The target is the core-binding (CB) domain of the probable integrase/recombinase aq_aa09 from Aquifex aeolicus.

Target sequence: MEHFIDTYLYELRKVRDEKTIKKKEYLLKHLQDYSEDLPAFDQSEIFSFYEYLKNKNLKETTIRDILKEVRLFYEWLQ

Starting minibinder sequence: SSELAAQAQLFFKMFLVQMAFKEKPPSEEAIEEFLEEALTPDEVREFAEAGIGAVDEVEDEEEDSEEEKALKKVFLRVMKKVLARKAKRIAAAQ

In silico complex, binder last:
């Protein structure tokens, strides 16, 4: 997991400012903490990740931001 | 209500994560499959009591792409269809 996210953020630094990268890093850390391996987000796994985020007492807007960044990361992986 | 609109937005975001993992473009069938499993009977009752049109209160986010906005409209239209169908099944099961 960590290697894929580090590579993604390294590539993004070439075209995005550091403030944007730090925000993306913070949000994607929740995915790193959730799983050491890249989850295959089938139906049960996406709801498991959502429940994990809810149990951290995060605001709904923060959860939506995390899900957006996870989507963008997975799109980059393909 | 604003709570139900927020919930619909959250389902859409979760669906997008799932589709980002998959190799083929989203379809109405994929949306239906996701929502059939995601929506609980209690959630269906909440939407039915508030009016299924509550999903139309979902607002576009500032950074949404035109593709994301178009997909959200399809998602919400299919969600209304699925909600109506599940509400009928719940009523019939009594």
């Amino acid at each position: 997991m960590e290697h894929f996210i580090d590579t993604y953020l390294y590539e993004l630094r070439k075209v995005r400012d550091e403030k944007t990268i730090k925000k993306k890093e913070y949000l994607l850390k929740h995915l790193q903490d959730y799983s050491e391996d890249l989850p295959a987000f089938d139906q049960s796994e996406i709801f498991s990740f959502y429940e994990y985020l809810k149990n951290k007492n995060l605001k709904e807007t923060t959860i939506r931001d995390i899900l957006k960044e996870v989507r963008l990361f997975y799109e980059w992986l393909q | 209500s604003s709570e139900l609109a927020a919930q619909a937005q959250l389902f859409f975001k979760m669906f997008l994560v799932q589709m980002a993992f998959k190799e083929k473009p989203p379809s109405e069938e994929a949306i239906e499959e996701f929502l059939e499993e995601a929506l609980t009977p209690d959630e269906v009752r909440e939407f039915a009591e508030a009016g299924i049109g509550a999903v139309d209160e979902v607002e576009d986010e500032e950074e949404d792409s035109e593709e994301e906005k178009a997909l959200k409209k399809v998602f919400l239209r299919v969600m209304k269809k699925v909600l109506a169908r599940k509400a009928k099944r719940i009523a019939a099961a009594q």

All structures here are computed, and every binding outcome is inferred from them rather than measured.

The first mutant is F34W/E61R. Binder Phe34, in helix 2, rests against target Gln43 and Phe47, while loop residue Glu61 grazes target Arg64. Predicted affinity decreases sharply, and no reliable complex emerges. Tryptophan may be too large here, or the new arginine may repel target Arg64.

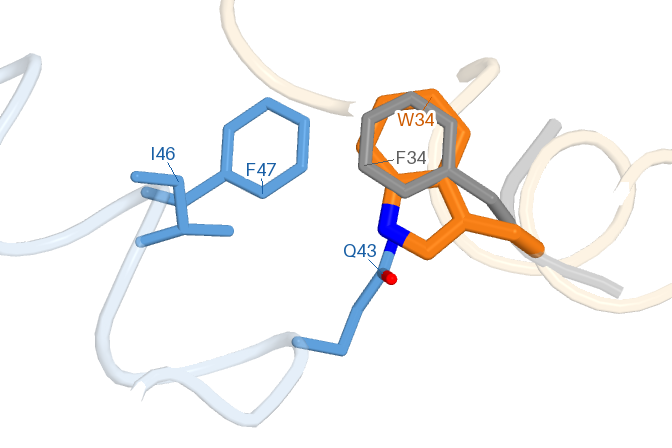
F34W is overlaid on the earlier pose, with the old side chain gray, the new one orange, and target Gln43, Ile46 and Phe47 blue. The close-ups each come from a single predicted structure, whose polar contacts are dashed; the text follows the consensus of the predictions, so the two can differ.

Q18R/E68G changes binder Gln18 in helix 1, which hydrogen-bonds to target Gln43, and binder Glu68 in helix 5, which forms a salt bridge with target Arg71. This is a much poorer predicted binder than the start, with no convincing placement. Disrupting either polar pairing could be responsible.

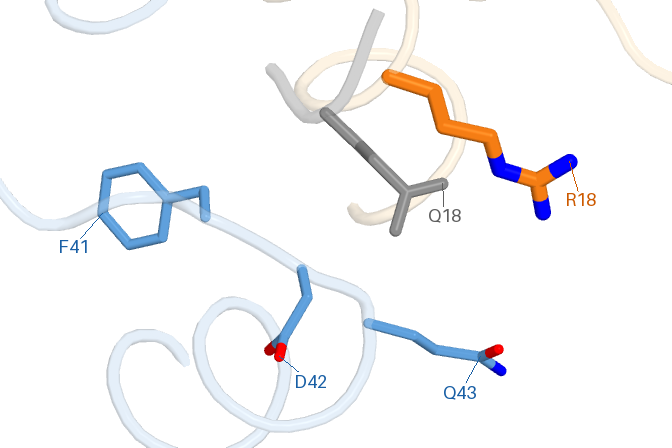
Q18R is shown with target Phe41, Asp42 and Gln43.

A20Y replaces a helix 1 alanine that has a backbone hydrogen bond with target Gln78. Predicted affinity decreases relative to the start, and the binding mode becomes uncertain. A rigid aromatic ring may fit badly against the neighboring target helix.

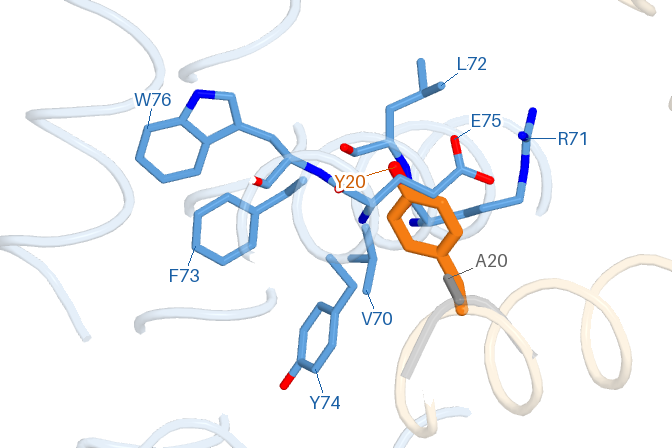
A20Y is overlaid on the earlier pose near target Arg71, Tyr74 and Glu75.

K13Q alters a helix 1 lysine lying against target Leu67. The mutant is a better predicted binder and becomes the best design so far. Gln13 touches target Leu67 and Lys68, and binder Asp64 gains a salt bridge to that lysine. Removing a positive charge probably eases repulsion from target Arg64, Lys68 and Arg71.

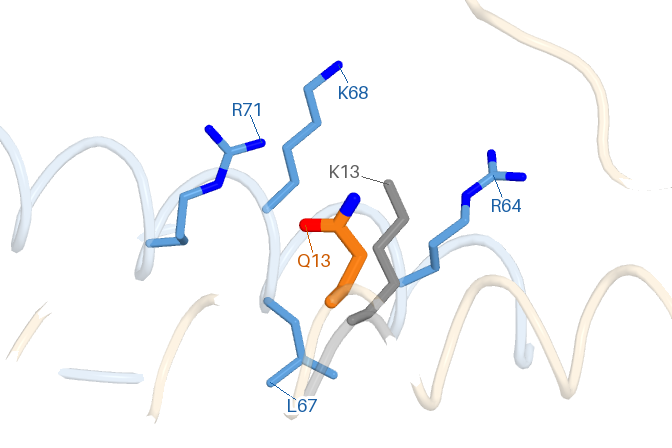
K13Q is shown among target Arg64, Leu67, Lys68 and Arg71.

On this new background, M14R replaces a helix 1 methionine nestled among target Ile46, Phe47 and Tyr50. Predicted affinity decreases. Arg14 still meets Ile46 and Tyr50, but it loses target Phe47, as do binder Phe34 and Ala38. This hydrophobic patch probably accommodates a charge poorly.

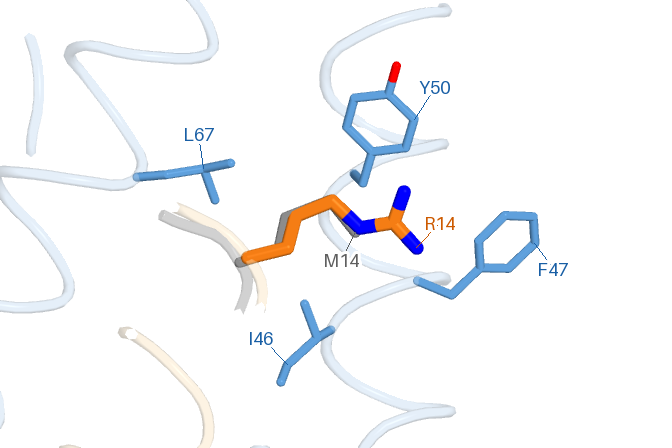
M14R appears with target Ile46, Phe47, Tyr50 and Leu67.

E43V/E63D changes binder Glu43 in helix 3, which has no lasting target contact, and binder Glu63, a loop residue paired with target Lys68. Predicted affinity increases, and both substitutions are kept. Val43 stays off the interface, Asp63 retains the salt bridge, and binder Met14 and Glu37 gain target Leu67 and Phe47, respectively. Binder Glu61 loses a salt bridge to target Arg64. The shorter acid may let the helices settle differently, but neither substitution is tested alone.

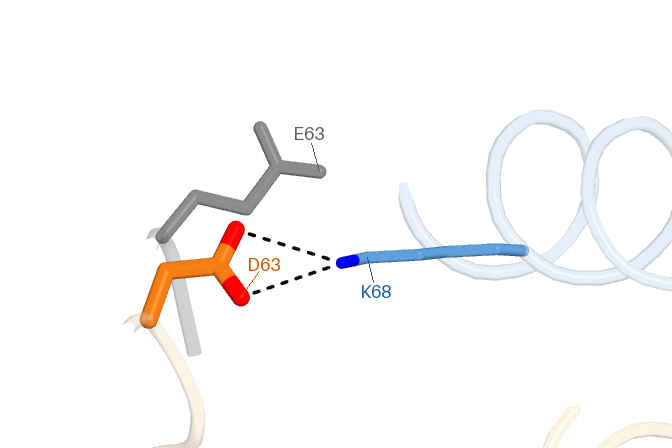
E63D is shown beside target Lys68.

E33L replaces a helix 2 glutamate linked to target Gln43 by a backbone hydrogen bond. The result is a better predicted binder, which is carried forward. Leu33 makes the same bond, so the contacts do not explain the gain. Leucine might stabilize the binder's own helix.

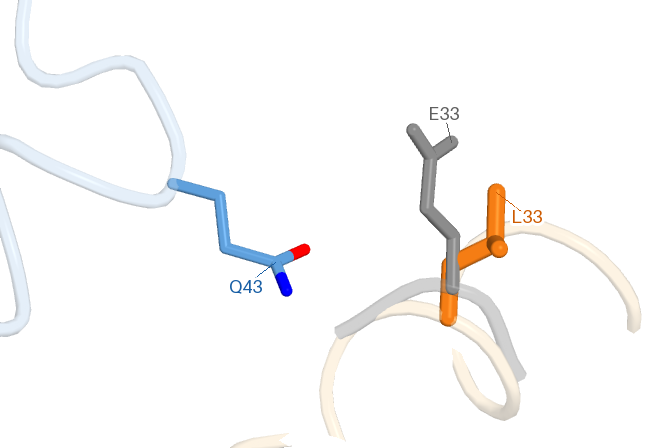
E33L is shown next to target Gln43.

L10W/D64Y changes binder Leu10, surrounded on helix 1 by target Tyr50, Ile63, Arg64 and Leu67, and binder Asp64, which now only brushes target Lys68. Predicted affinity decreases greatly, and the binder cannot be placed reliably. Tryptophan may overfill the leucine's site, although removing a loop acid near Lys68 could also matter.

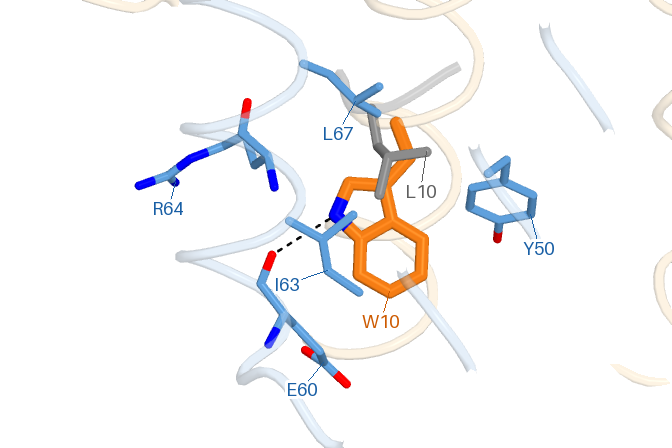
L10W appears among target Tyr50, Glu60, Ile63, Arg64 and Leu67.

L16F/F21W alters two helix 1 residues: Leu16, against target Arg71, and Phe21, against target Ala40 and Tyr74. The mutant is a poorer predicted binder than the best design so far. Both new rings keep those partners and binder Gln18 adds target Asp42, so the contacts offer no clear cause.

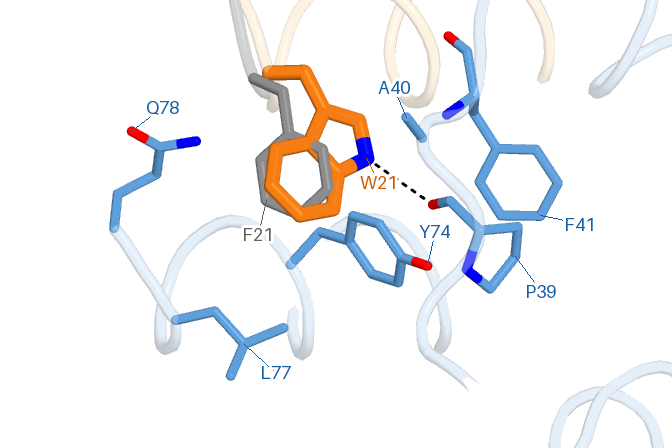
F21W is shown with target Pro39, Ala40, Phe41, Tyr74, Leu77 and Gln78.

Q13V/A38V introduces two valines. Binder Gln13 touches target Leu67 and Lys68 and by now hydrogen-bonds to Arg71, while Ala38 in helix 2 meets target Phe47. Predicted affinity decreases steeply, leaving no dependable model of the complex. Valine cannot make glutamine's side-chain hydrogen bond, and its branching may strain either helix or crowd Phe47.

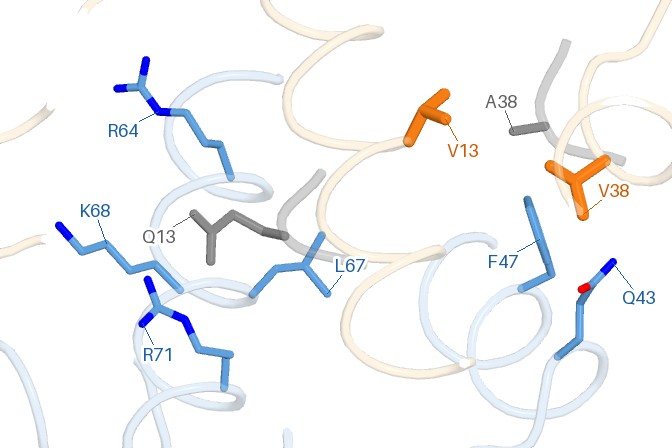
Q13V and A38V are overlaid on the earlier pose near target Phe47, Leu67, Lys68 and Arg71.

F21W/D63A changes the binder ring beside target Ala40 and Tyr74, along with the loop acid paired with target Lys68. Predicted affinity decreases. Trp21 keeps Tyr74, trades Ala40 for target Leu77 and forms a backbone hydrogen bond with target Gln78, while Ala63 hardly reaches Lys68. The lost salt bridge and the larger ring may both contribute.

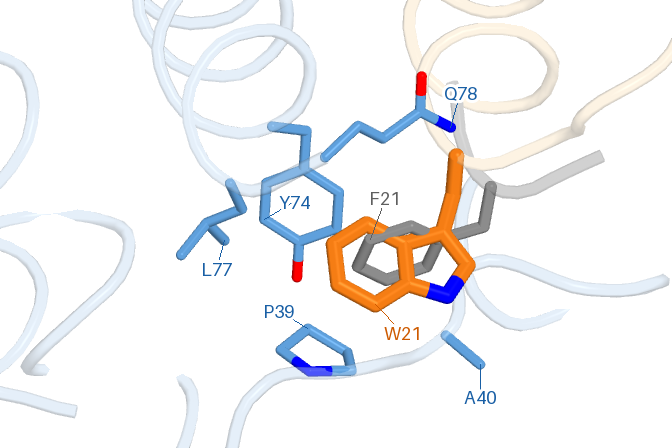
F21W appears beside target Pro39, Ala40, Tyr74, Leu77 and Gln78.

F34S/E68Q replaces binder Phe34, which leans on target Phe47, and binder Glu68, the salt-bridge partner of target Arg71. This mutant is a far poorer predicted binder. Ser34 hydrogen-bonds to target Gln43 but leaves Phe47, and Gln68 only skims Arg71. The new hydrogen bonding apparently cannot offset the loss of both aromatic packing and a charge pair.

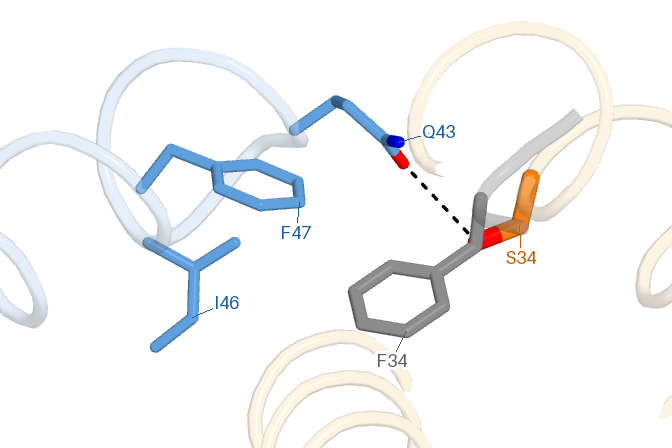
F34S is shown with target Gln43, Ile46 and Phe47.

In V17D/F21W, the original helix 1 valine contacts target Phe41, Ile46, Val70 and Arg71, and the phenylalanine contacts target Ala40 and Tyr74. Predicted affinity decreases. Asp17 touches target Ile46, Leu67 and Arg71 without forming a salt bridge, while Trp21 adds packing and a hydrogen bond at target Phe41. Placing an acid in a largely nonpolar site probably costs more than those additions return, though tryptophan may itself be unfavorable.

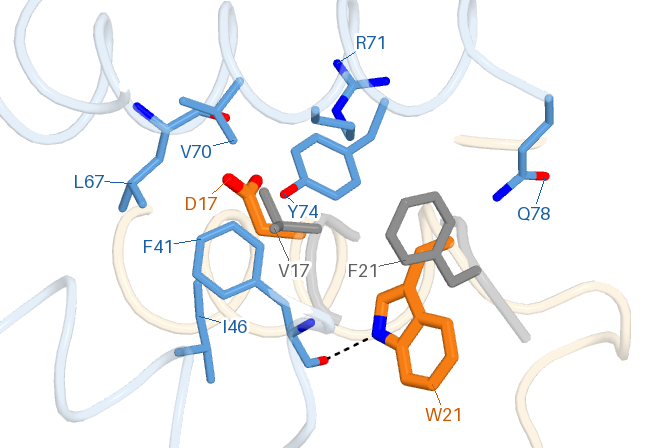
V17D and F21W are shown with target Phe41, Ile46, Val70, Arg71 and Tyr74.

Q7H/A20M changes two helix 1 positions: Gln7, in faint contact with target Tyr50, and Ala20, now against target Tyr74. Predicted affinity increases, making this the best design so far. His7 hydrogen-bonds to Tyr50, and Met20 extends across target Arg71, Tyr74 and Glu75. Flexible methionine may follow a surface that tyrosine could not, but either substitution could account for the gain.

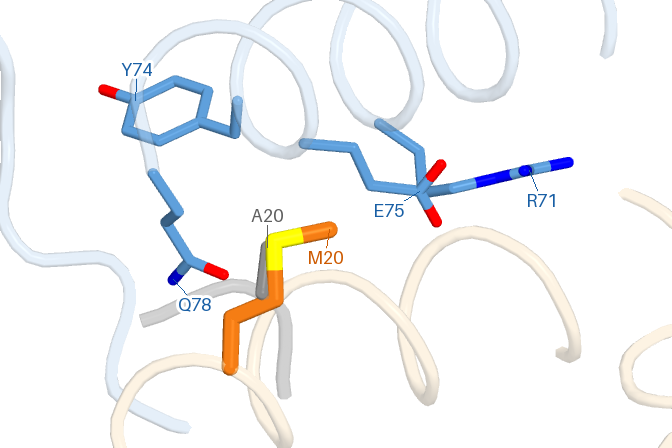
A20M appears with target Arg71, Tyr74, Glu75 and Gln78.

M14K/A38S replaces binder Met14, which contacts target Ile46, Phe47, Tyr50 and Leu67, and binder Ala38, also on Phe47. The mutant is a much poorer predicted binder and has no well-defined docking position. Both substitutions bring polar groups to the same hydrophobic patch, where shedding their water is probably costly.

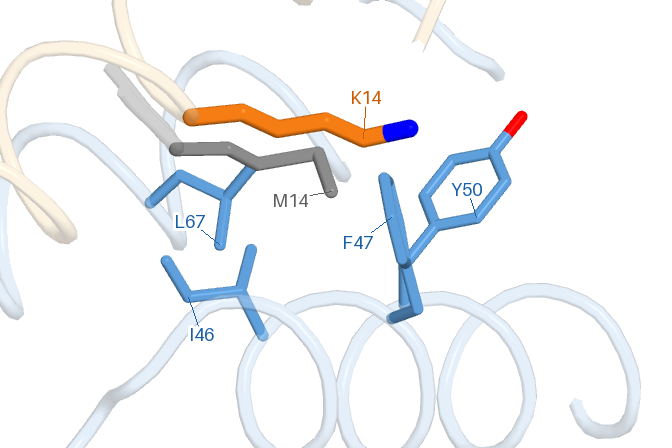
M14K is shown among target Ile46, Phe47, Tyr50 and Leu67.

A6M/F34Q alters Ala6, early in helix 1 beside target Glu60 and Thr61, and binder Phe34, against target Gln43 and Phe47. Predicted affinity decreases. Met6 additionally reaches target Arg64, while Gln34 hydrogen-bonds to Gln43 but gives up Phe47. Binder His7 also loses its bond to target Tyr50. The missing aromatic ring is a plausible cause, although the two effects are not separated.

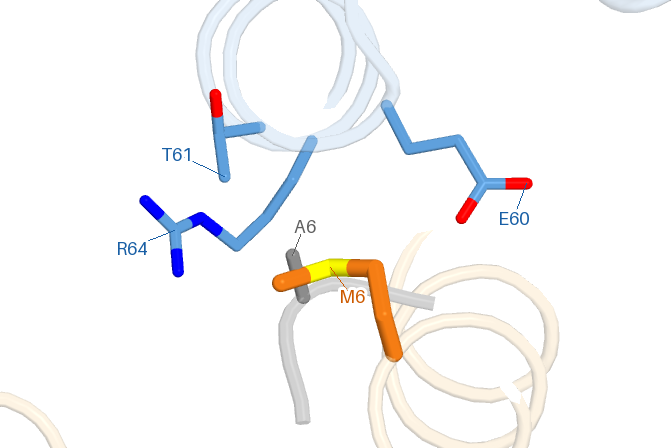
A6M is shown beside target Glu60, Thr61 and Arg64.

F34N changes only the binder ring resting on target Gln43 and Phe47. A large decrease in predicted affinity follows. Asn34 makes just a glancing contact with Gln43, and binder Glu37 loses both its hydrogen bond to Gln43 and its packing on Phe47. This suggests that phenylalanine helps seat helix 2 on the target.

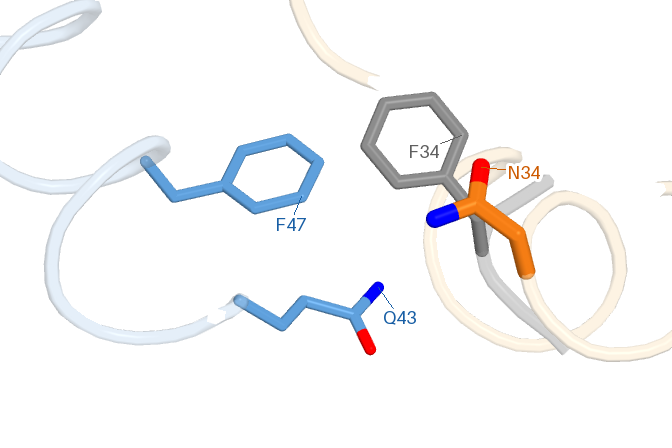
F34N appears next to target Gln43 and Phe47.

M14I swaps one hydrophobic side chain for another where the binder meets target Ile46, Phe47, Tyr50 and Leu67. It gives a poorer predicted binder. Ile14 keeps these partners, but binder Phe11 shifts from target Tyr50 to Phe47, and binder Glu37 leaves Phe47. Shape seems to matter as well as hydrophobicity, with unbranched methionine fitting more easily.

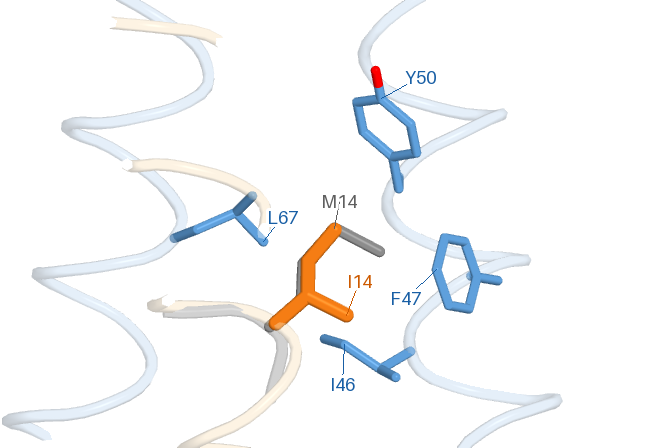
M14I is shown with target Ile46, Phe47, Tyr50 and Leu67.

Q13L replaces the binder glutamine that lies along target Leu67 and Lys68 and hydrogen-bonds to target Arg71. Predicted affinity decreases sharply, and the bound arrangement is unresolved. Since leucine suits helices well, the likelier cause is the loss of a polar amide beside these basic residues.

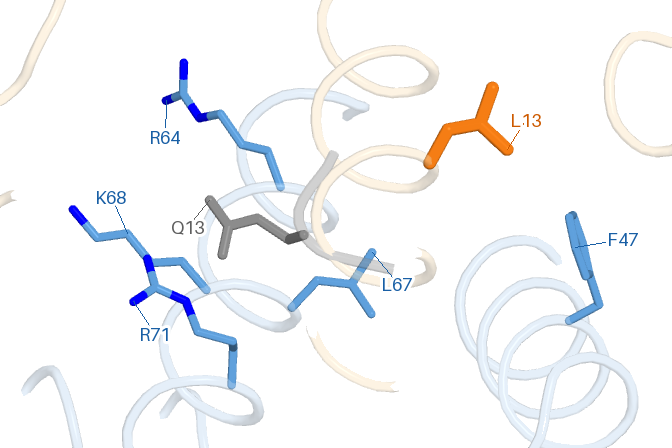
Q13L is overlaid on the earlier pose near target Arg64, Leu67, Lys68 and Arg71.

The best design overall is Q7H/K13Q/A20M/E33L/E43V/E63D, a far better predicted binder than the start, with a confidently modelled interface.

Final sequence: SSELAAHAQLFFQMFLVQMMFKEKPPSEEAIELFLEEALTPDVVREFAEAGIGAVDEVEDEEDDSEEEKALKKVFLRVMKKVLARKAKRIAAAQ

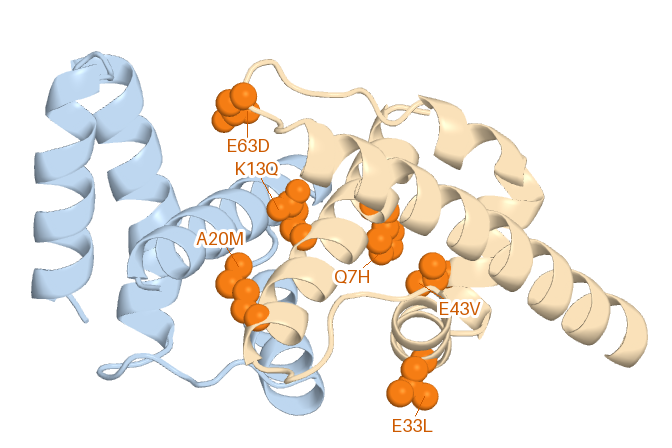
The final complex shows the target in pale blue and the binder in pale orange, with side chains that differ from the start as orange spheres.

The predictions favor a hydrophobic face on binder helix 1, made of Leu10, Met14, Val17 and Phe21, covering target Phe41, Ile46, Phe47, Tyr50, Leu67 and Tyr74. Helix 2 adds Phe34 and a small Ala38 against target Phe47. Single substitutions support flexible methionine at binder position 14, phenylalanine at 34 and neutral, polar glutamine at 13. Binder His7 and Met20, favored as a pair, add a hydrogen bond and broader packing. Acids at binder positions 61, 63 and 64 complement target Lys68, and binder Glu68 pairs with target Arg71.

The predictions disfavor charge or early branching at binder position 14, polar replacements at 34, lysine or aliphatic residues at 13, and tyrosine at 20. With less certainty, because the evidence comes from double mutants, they also argue against tryptophan at 10, 21 or 34, an acid at 17, and removing the acids that face the target's basic residues.